Helical minibinder variants against a GRAM domain-containing protein

The surface covered by the binder was made mostly of loops, together with a few strand residues and a small piece of helix, and it mixed hydrophobic side chains with polar and charged ones. It belonged to a GRAM domain-containing protein from Ustilaginaceae, and the sequence used may be only one domain of that protein. Every structure and binding outcome described here came from computation rather than experiment.

Target sequence: MALNWVMLDHEGRSPLPLPEEQVLCRVAKTSLQLEYDPQGLTYKAEGDALISSHRFVFIRQPQAAPRNSLLNSLSVPIDHFHSHKYVIPIFTAAYLQADVYSVAQGGLPERQTGDEAYPVGKLKLWFMEAGGIAFRDAVDKAKKLWQERQEAEQGRDALPAYEPPSEP

Starting binder sequence: NSEEAEEAFYQLWDQLRKEQAELMQERHDRIARGELSPEERERYEEEIQEYDDSMQRAQREFLRELEQ

The two are predicted to dock like this:
């Protein structure tokens, strides 16, 4: 996961694609919040949300508008985008929430020496006009595609013999 | 030519991105310790935005080079 790492096309509207990346859904007029509660950090922006076979991407729009936070773009690999849930509150816009994991040198809080857990970012994405259900369904599809790629890699790399995960 | 321009761009992009990430981490650590004044926070934000502007400028120049 990386803050402000997204390389944009010359119009500043779309991310440059990764190899074999398939865009599944894009929704304009969204509002994003990313919080790291123990550190007291909050990032907010308005713009476009995109989900692909490989990542969640948020791009602040319009790029020409004055910034009100340090977030210009956010890129989260599908395997770092966890526990997503679509929420329909009584009094506000519907939103997608998720846990996102930061790692070293991504511009977000990192695990401190002596800490047992990686910092978890609490992401919320409000859909200010429409497209929230379609976006949630696309996230579900992205997760499924990622899982299929992992299973295919295991089938190619795995020998017939059983190997238990993670046991020394 | 285009291969040399691409390599130069990715080197510059990666350097700017790493420097920005280090600055963000320094800011995060100081906020967590309660050691950041409003004036210091503004300076961090300005410097971080200057990195963004430099990265975007570098990318626009690279894309223009490819069109030639």
């Amino acid at each position: 996961m990386a803050l402000n790492w997204v390389m944009l096309d010359h119009e500043g509207r779309s991310p440059l694609p990764l190899p074999e990346e398939q865009v599944l859904c894009r929704v304009a007029k969204t509002s994003l919040q990313l919080e790291y509660d123990p550190q007291g950090l909050t990032y907010k922006a308005e713009g476009d949300a995109l989900i692909s076979s490989h990542r969640f991407v948020f791009i602040r729009q319009p790029q020409a508008a004055p910034r009100n936070s340090l977030l210009n773009s956010l890129s989260v690999p599908i395997d770092h985008f966890h526990s997503h849930k679509y929420v329909i509150p009584i009094f506000t816009a519907a939103y997608l929430q998720a846990d996102v994991y930061s790692v070293a040198q991504g511009g977000l809080p990192e695990r401190q020496t002596g800490d047992e857990a990686y910092p978890v970012g609490k992401l919320k994405l409000w859909f200010m006009e429409a497209g929230g259900i379609a976006f949630r369904d696309a996230v579900d599809k992205a997760k499924k595609l990622w899982q299929e790629r992992q299973e295919a890699e295991q089938g190619r790399d795995a020998l017939p013999a059983y190997e238990p995960p993670s046991e020394p | 030519n285009s291969e040399e321009a691409e390599e130069a761009f990715y080197q510059l992009w990666d350097q700017l991105r790493k420097e920005q990430a280090e600055l963000m981490q320094e800011r995060h650590d100081r906020i967590a310790r309660g050691e950041l004044s409003p004036e210091e926070r503004e300076r961090y934000e300005e410097e971080i935005q200057e990195y963004d502007d430099s990265m975007q400028r570098a990318q626009r120049e690279f894309l223009r080079e490819l069109e030639q």

The binder had 68 residues and two helices, and the starting model gave it no reliable position on the target. A script chose the substitutions, all of them in the binder. Each variant was built from and compared with the parent sequence, meaning the best design at that point.

The first variant carried p.Arg27Tyr in helix 1. With the parent's placement uncertain, Arg27 had no known partners. The predicted outcome for engagement of the target was essentially no change. Trading a positive charge for an aromatic ring did not settle the binder's position, and the parent sequence was kept.

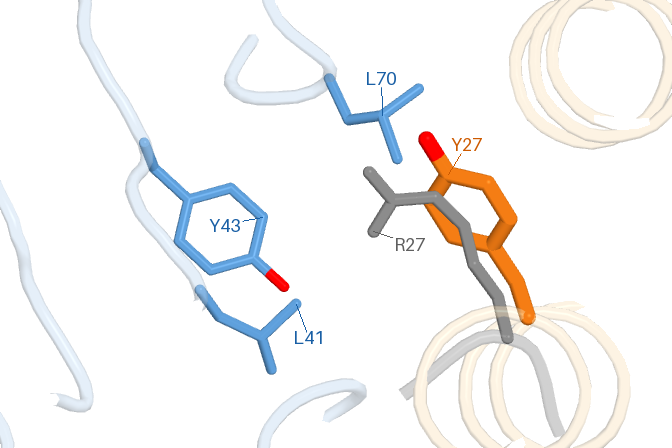
Close-up of p.Arg27Tyr with target Leu41, Tyr43 and Leu70, showing the old side chain in gray, the new one in orange and target residues in blue. Throughout, dashed lines are the polar contacts of just the one model drawn; a bond that most other predictions lack is treated as absent in the text.

In p.Gln20His + p.His28Arg, two polar residues of helix 1 were replaced, neither with assignable contacts. Predicted affinity stood below that of the parent sequence, which was retained. The variant had no dependable placement either, so contacts could not explain the decline.

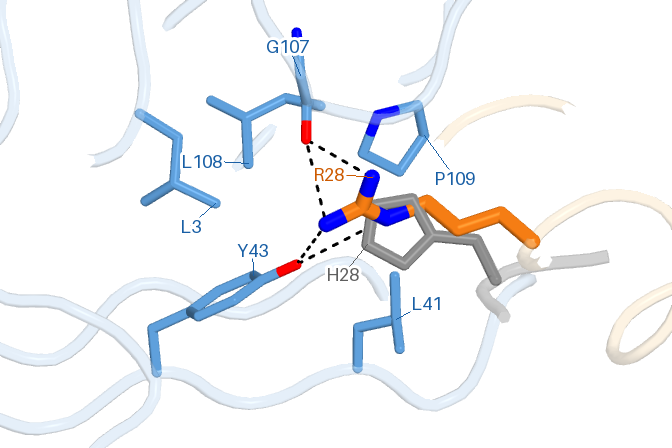
The site of p.His28Arg, with target Leu41, Tyr43, Leu108 and Pro109.

The pair p.Arg27Trp + p.Asp52Gln removed a charge from each helix, again at positions with unknown partners. The modelled complex formed about as readily as before. Its arrangement remained uncertain, so the tie said little about what either position preferred, and neither substitution was kept.

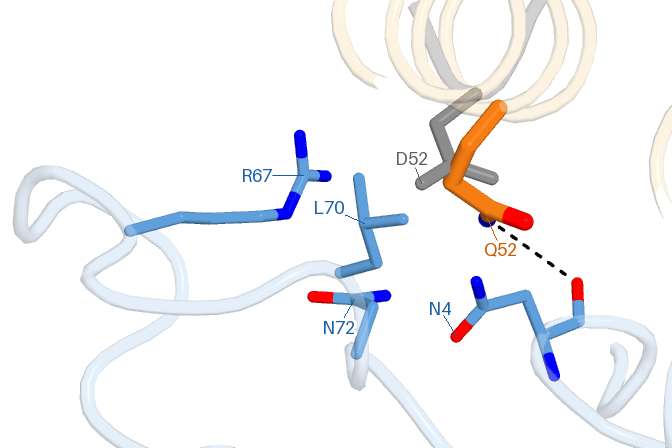
The site of p.Asp52Gln, with target Asn4, Arg67, Leu70 and Asn72.

Both substitutions in p.Glu45Pro + p.Ile48Leu lay in helix 2, where the old residues could not yet be located against the target. This binder was expected to bind less tightly and was dropped. It also lacked a trustworthy position. Proline has no backbone amide hydrogen and may have disturbed the helix, although its effect could not be separated from that of Leu48.

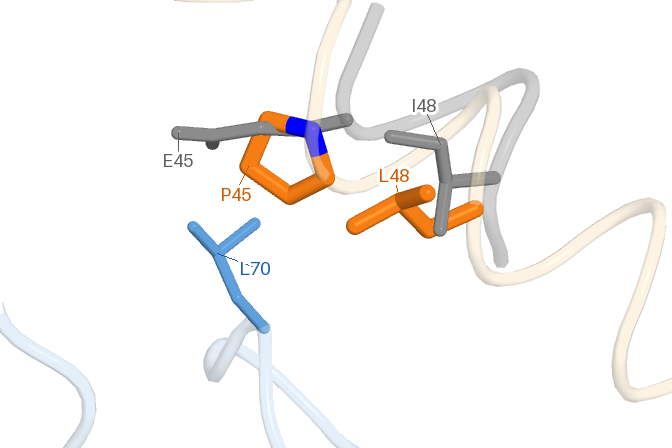
Close-up of p.Glu45Pro + p.Ile48Leu beside target Leu70.

The variant p.Gln25Ile + p.Glu45Asn + p.Ile48Tyr changed the same helix 2 positions and one in helix 1, all without established contacts. The computed outcome was a loss, and the parent sequence stayed. Asparagine favors helices less than glutamate, and tyrosine needs more room than isoleucine, but no reliable complex was available to support either explanation.

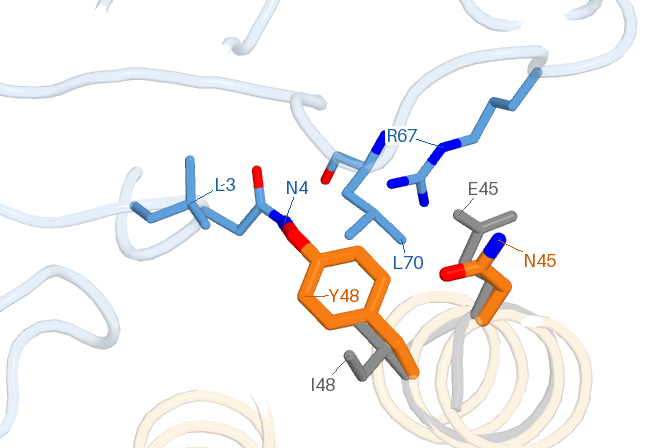
Close-up of p.Glu45Asn + p.Ile48Tyr with target Leu3, Asn4, Arg67 and Leu70.

Next came p.Phe9Tyr + p.Met24Phe + p.His28Phe + p.Glu45Gly, with three positions in helix 1 and one in helix 2, none with known partners. Predicted affinity fell below the parent's, and the set was discarded. The binder still had no settled site. The added aromatic bulk or the helix-loosening glycine could each have contributed.

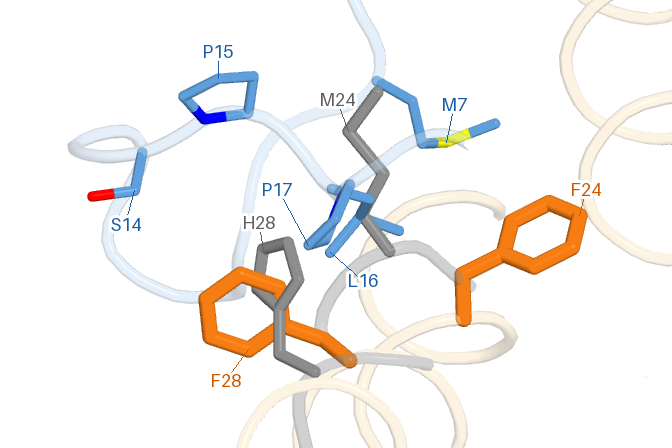
The old binder overlaid on the pose of the variant containing p.Met24Phe + p.His28Phe, with target Met7, Ser14, Pro15, Leu16 and Pro17.

The single substitution p.Gln59Thr shortened a helix 2 residue whose contacts were likewise undefined. The complex was predicted to form more readily, and this variant became the parent sequence. The binder now had a credible position, with Thr59 resting against target Leu16. A short, branched side chain bearing a methyl group probably suited this hydrophobic spot better than a long polar amide.

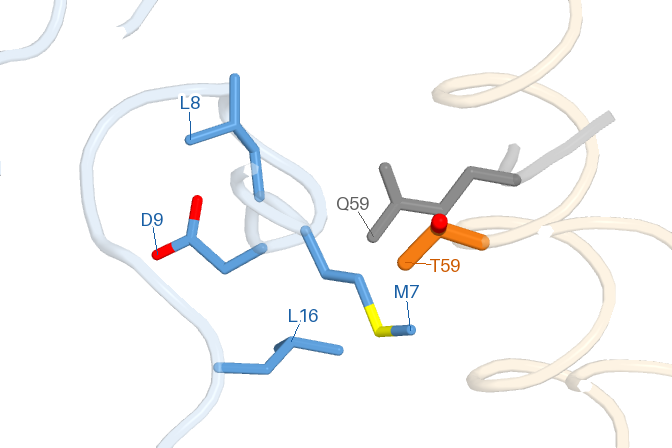
The site of p.Gln59Thr, with target Met7, Leu8, Asp9 and Leu16.

In helix 1, p.Phe9Ile + p.Lys18Asn replaced a phenylalanine lying against target Met7 and a lysine that only grazed target Gln105. The variant was expected to bind less tightly and was not kept. Its placement became uncertain again. Aromatic rings pair well with methionine, so losing Phe9 was a plausible cause, though asparagine may also have weakened the helix.

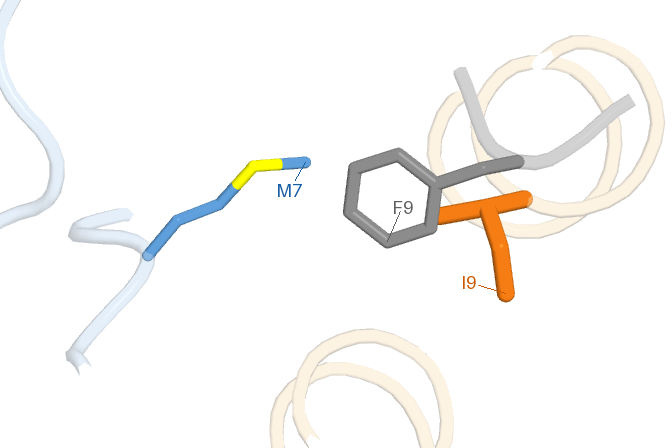
Close-up of p.Phe9Ile beside target Met7.

With p.Gln49Asn, a helix 2 residue that leaned against target Arg67 was shortened by one methylene group. The predicted outcome was an improvement, and the substitution was carried forward. Asn49 kept the contact with Arg67 and added a hydrogen bond to it. The shorter side chain apparently held its amide at a better distance from the arginine.

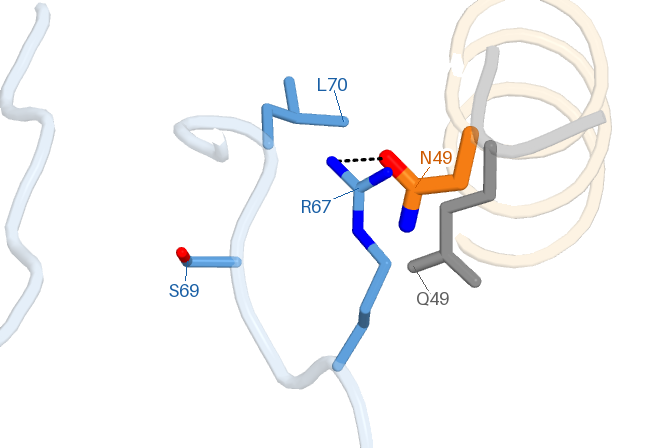
The site of p.Gln49Asn, with target Arg67, Ser69 and Leu70.

A similar shortening, p.Glu45Asp, was made at a helix 2 residue touching target Leu70. Computed affinity stood about level with that of the parent sequence, which was left unchanged. Asp45 touched the same leucine, and presumably neither acid offered much to a hydrophobic neighbor.

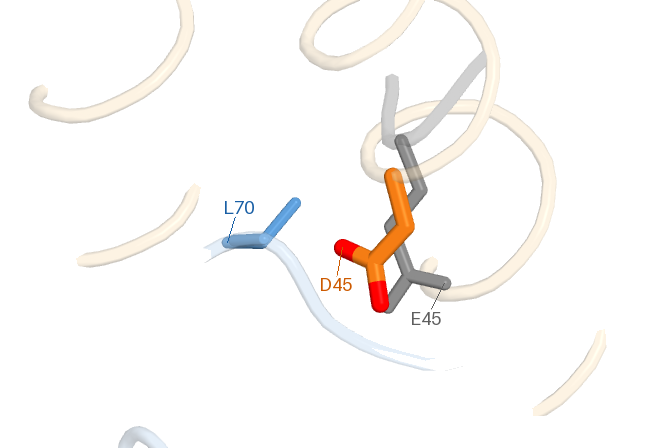
Close-up of p.Glu45Asp beside target Leu70.

The variant p.Ile48Val + p.Gln56Ile + p.Arg60Met + p.Glu67Asp ran along helix 2. Ile48 had lain against target Leu70, Gln56 against target Leu8 and Arg60 against target His10, while Glu67 had no consistent partner. The modelled complex formed far less readily, and the variant was rejected. The binder lost its defined position. Disturbing several contacts along one face may have been too much, but no single substitution could be blamed.

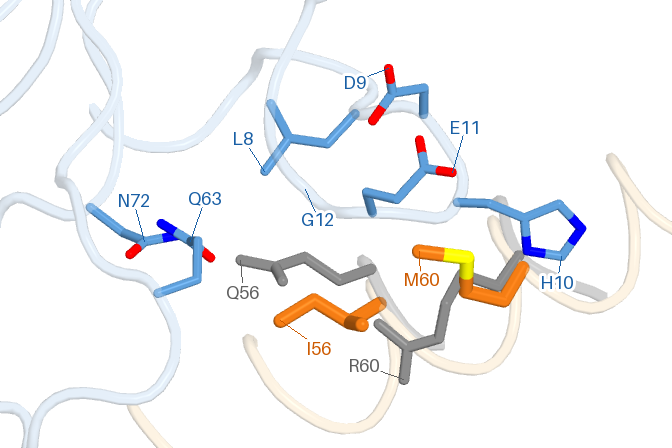
The variant containing p.Gln56Ile + p.Arg60Met overlaid on the earlier design's pose, with target Leu8, Asp9, His10 and Asn72.

Two helix 1 side chains were made smaller in p.Met24Ala + p.Ile31Val. Met24 had touched target Leu3 and Gly107, and Ile31 had made no lasting contact. This binder was predicted to bind more tightly and became the parent sequence. Ala24 kept only the Gly107 contact, while Val31 reached target Leu41. In helix 2, Asn49 gained hydrogen bonds to target Asn72 and the backbone of target Ser69, and Leu63 met target His10. These distant gains suggested that trimming helix 1 let the whole binder sit closer, though the two substitutions were not tested apart.

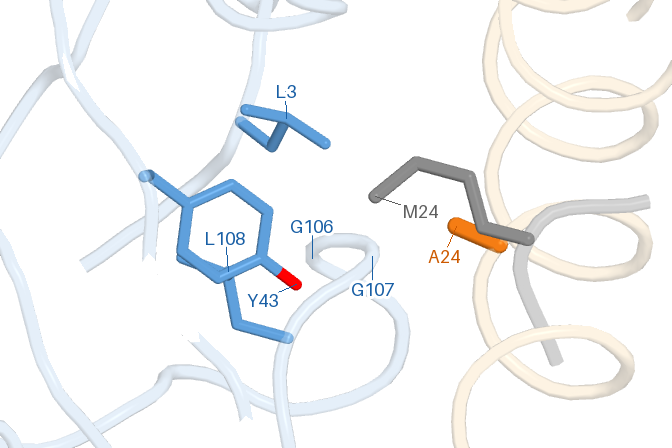
The site of p.Met24Ala, with target Leu3, Tyr43, Gly106, Gly107 and Leu108.

The combination p.Asp14Asn + p.Arg27Tyr + p.Thr59Val spanned both helices. Asp14 had no regular partner, Arg27 lay against target Leu70, and Thr59 now only brushed target Met7, Leu8 and Leu16. The computed outcome was an improvement, and all three were carried forward. Asn14 stayed clear of the target, Tyr27 kept the Leu70 contact, and Val59 settled against Met7. Binder Ala32 also reached target Gln39, while binder Arg17 lost a hydrogen bond to the backbone of target Gln105. Valine replaces threonine's hydroxyl with a methyl group, which probably suited the methionine. Tyr27 had made no difference alone in the unplaced starting design, and its share here was unknown.

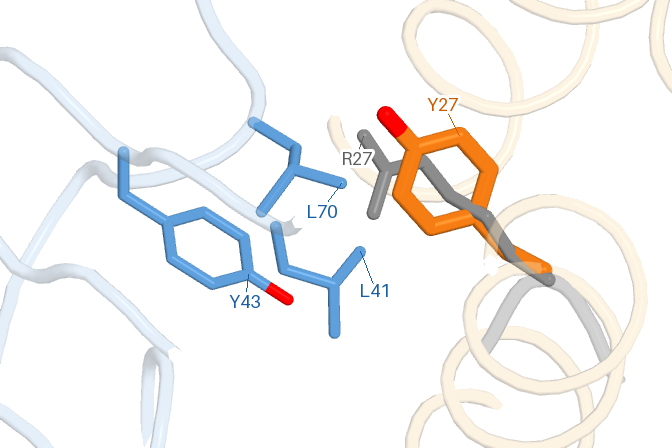
Close-up of p.Arg27Tyr with target Leu41, Tyr43 and Leu70.

Near the end of helix 2, p.Arg64Glu reversed the charge of a residue in marginal contact with target His10. Predicted affinity stood roughly level with the parent's, so Arg64 remained. Glu64 did lie against His10 and form a hydrogen bond with it. At the edge of the interface, such a bond may simply have replaced bonds to water.

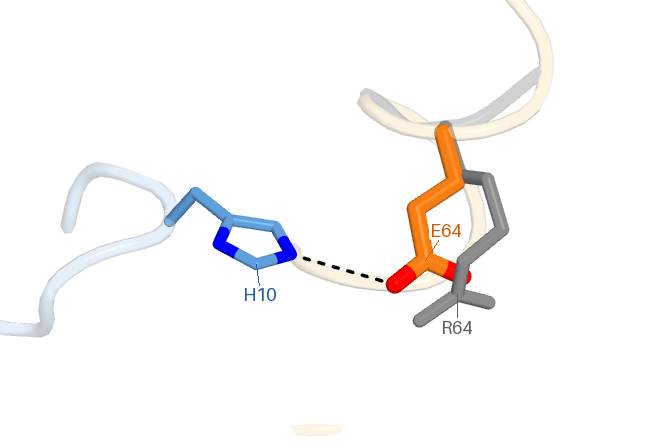
Close-up of p.Arg64Glu beside target His10.

The opposite reversal, p.Glu7Arg, was made early in helix 1, where the glutamate had no persistent target contact. The complex was computed to form about as readily, and the substitution was not adopted. Arg7 found no partner either, which suggested that charge mattered little at this position.

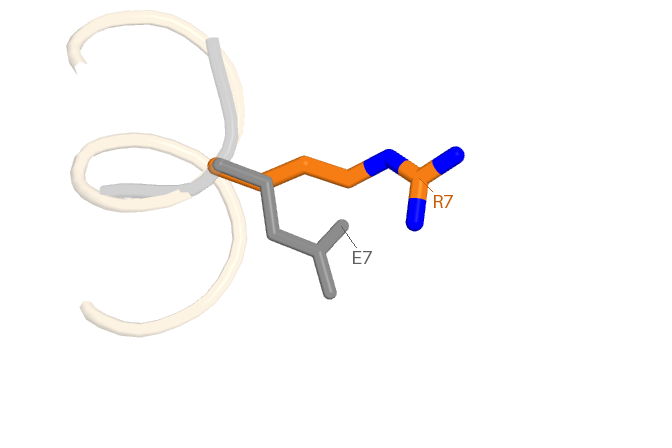
Close-up of p.Glu7Arg, with no target residue near enough to be drawn.

In p.Gln20Lys + p.Asp52Glu + p.Leu63Asp + p.Arg64Gln, the first position lay in helix 1 and the rest in helix 2. Gln20 had been hydrogen-bonded to target Asn4, Asp52 had touched target Asn4 and Asn72, Leu63 had rested on target Asp9 and Leu16, and Arg64 had skimmed target His10. The variant was expected to bind far less tightly and was discarded. No reliable placement survived. Asp63 would have put a negative charge beside an acid and a leucine, and lysine cannot accept hydrogen bonds as glutamine does. Both were plausible causes, but neither was isolated.

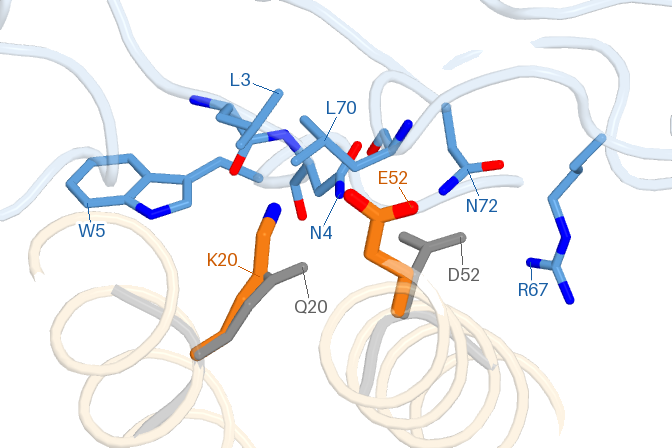
The variant containing p.Gln20Lys + p.Asp52Glu overlaid on the earlier design's pose, with target Leu3, Asn4, Trp5, Arg67 and Asn72.

The set p.Arg17Ala + p.His28Val + p.Ala32Ser + p.Glu45Val also changed both helices. In helix 1, Arg17 had touched target Trp5 and Ala32 target Gln39, while His28 had lain against target Leu41, Leu108 and Pro109 and was hydrogen-bonded to target Tyr43. In helix 2, Glu45 had touched target Leu70. The predicted outcome was an improvement, and the variant became the parent sequence.

Ala17 and Ser32 kept their predecessors' partners, Val28 retained the hydrophobic contacts without the hydrogen bond, and Val45 met target Ser69. Binder Gln20 gained a hydrogen bond to the backbone of target Leu3, and binder Tyr27 reached target Leu41, while binder Asp52 lost touch with target Asn4. A compact nonpolar residue may have fitted the patch around position 28 best, in keeping with the earlier declines of variants carrying arginine or phenylalanine there. The credit nevertheless belonged to the set as a whole.

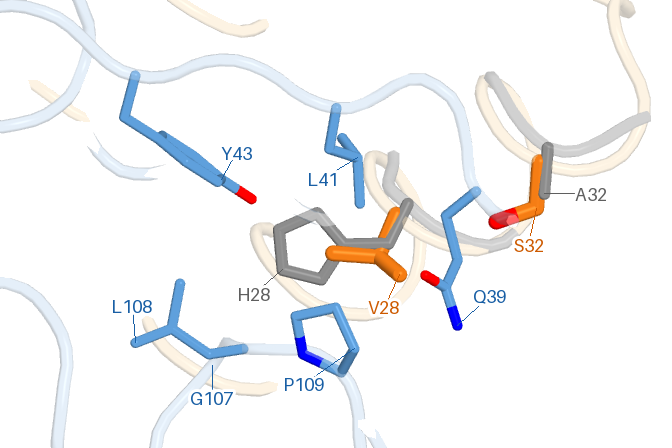
Close-up of p.His28Val + p.Ala32Ser with target Gln39, Leu41, Tyr43, Leu108 and Pro109.

The substitution p.Ala24Tyr enlarged the helix 1 residue that sat against target Gly107. Predicted affinity stood far below that of the parent sequence, which was retained. Tyr24 touched target Leu3 and Leu70, and binder Val45 also met Leu70. However, binder Gln20 lost its hydrogen bonds to target Asn4 and the Leu3 backbone, and binder Tyr27 left target Leu41. The ring probably wedged helix 1 away from the surface, consistent with the gain seen when Met24 was trimmed and the decline of the variant containing Phe24.

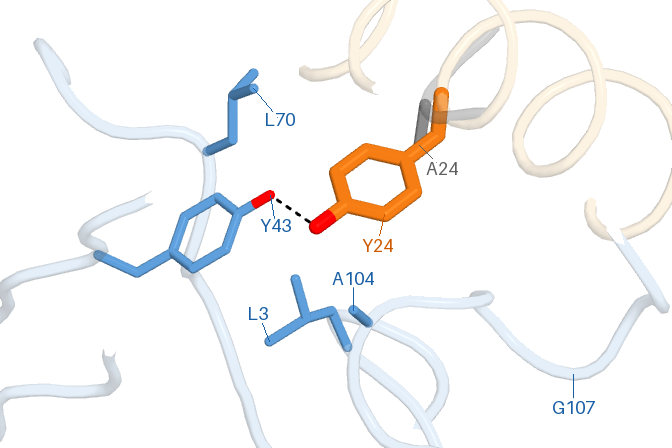
The site of p.Ala24Tyr, with target Leu3, Tyr43, Leu70, Ala104 and Gly107.

The best design overall was therefore the parent of that last variant. It ranked far above the start in predicted binding and had a confidently modelled interface. It carried p.Asp14Asn + p.Arg17Ala + p.Met24Ala + p.Arg27Tyr + p.His28Val + p.Ile31Val + p.Ala32Ser + p.Glu45Val + p.Gln49Asn + p.Gln59Val.

Final binder sequence: NSEEAEEAFYQLWNQLAKEQAELAQEYVDRVSRGELSPEERERYVEEINEYDDSMQRAVREFLRELEQ

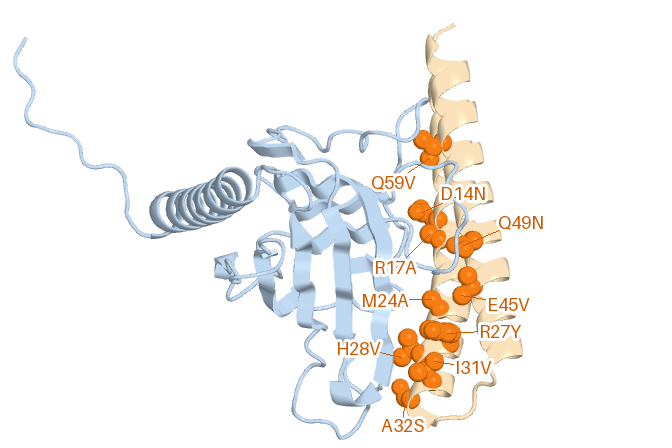
The whole final complex, with the target in pale blue, the binder in pale orange and side chains that differ from the start as orange spheres.

Overall, the predictions favored compact side chains where the helices approached the target closely. The clearest cases were alanine at binder position 24, facing target Gly107, and a short branched residue at 59, near target Met7 and Leu16. Hydrophobic contacts carried much of the remaining interface, although most were not tested singly. Binder Phe9, Trp13 and Ala17 covered the target's Trp5 and Met7 region, Tyr27, Val28 and Val31 surrounded target Leu41, Tyr27 and Ile48 met target Leu70, and Leu63 met target Leu16.

Among polar positions, the predictions favored asparagine over glutamine at binder position 49, beside target Arg67, Ser69 and Asn72. The best model also had salt bridges from binder Asp52 and Asp53 to target Arg67. Binder Gln20 formed hydrogen bonds with target Asn4 and the Leu3 backbone, binder Gln56 with the backbone of target Val6 and Leu8, and binder Glu67 with target His10. Reversing the charge at binder position 7 or 64 made little difference. The predictions argued most directly against bulk at position 24. On the weaker evidence of combined substitutions, they also disfavored large residues at 28, proline or glycine at 45, an acid at 63, and replacement of Phe9, Gln20, Ile48 or Gln56.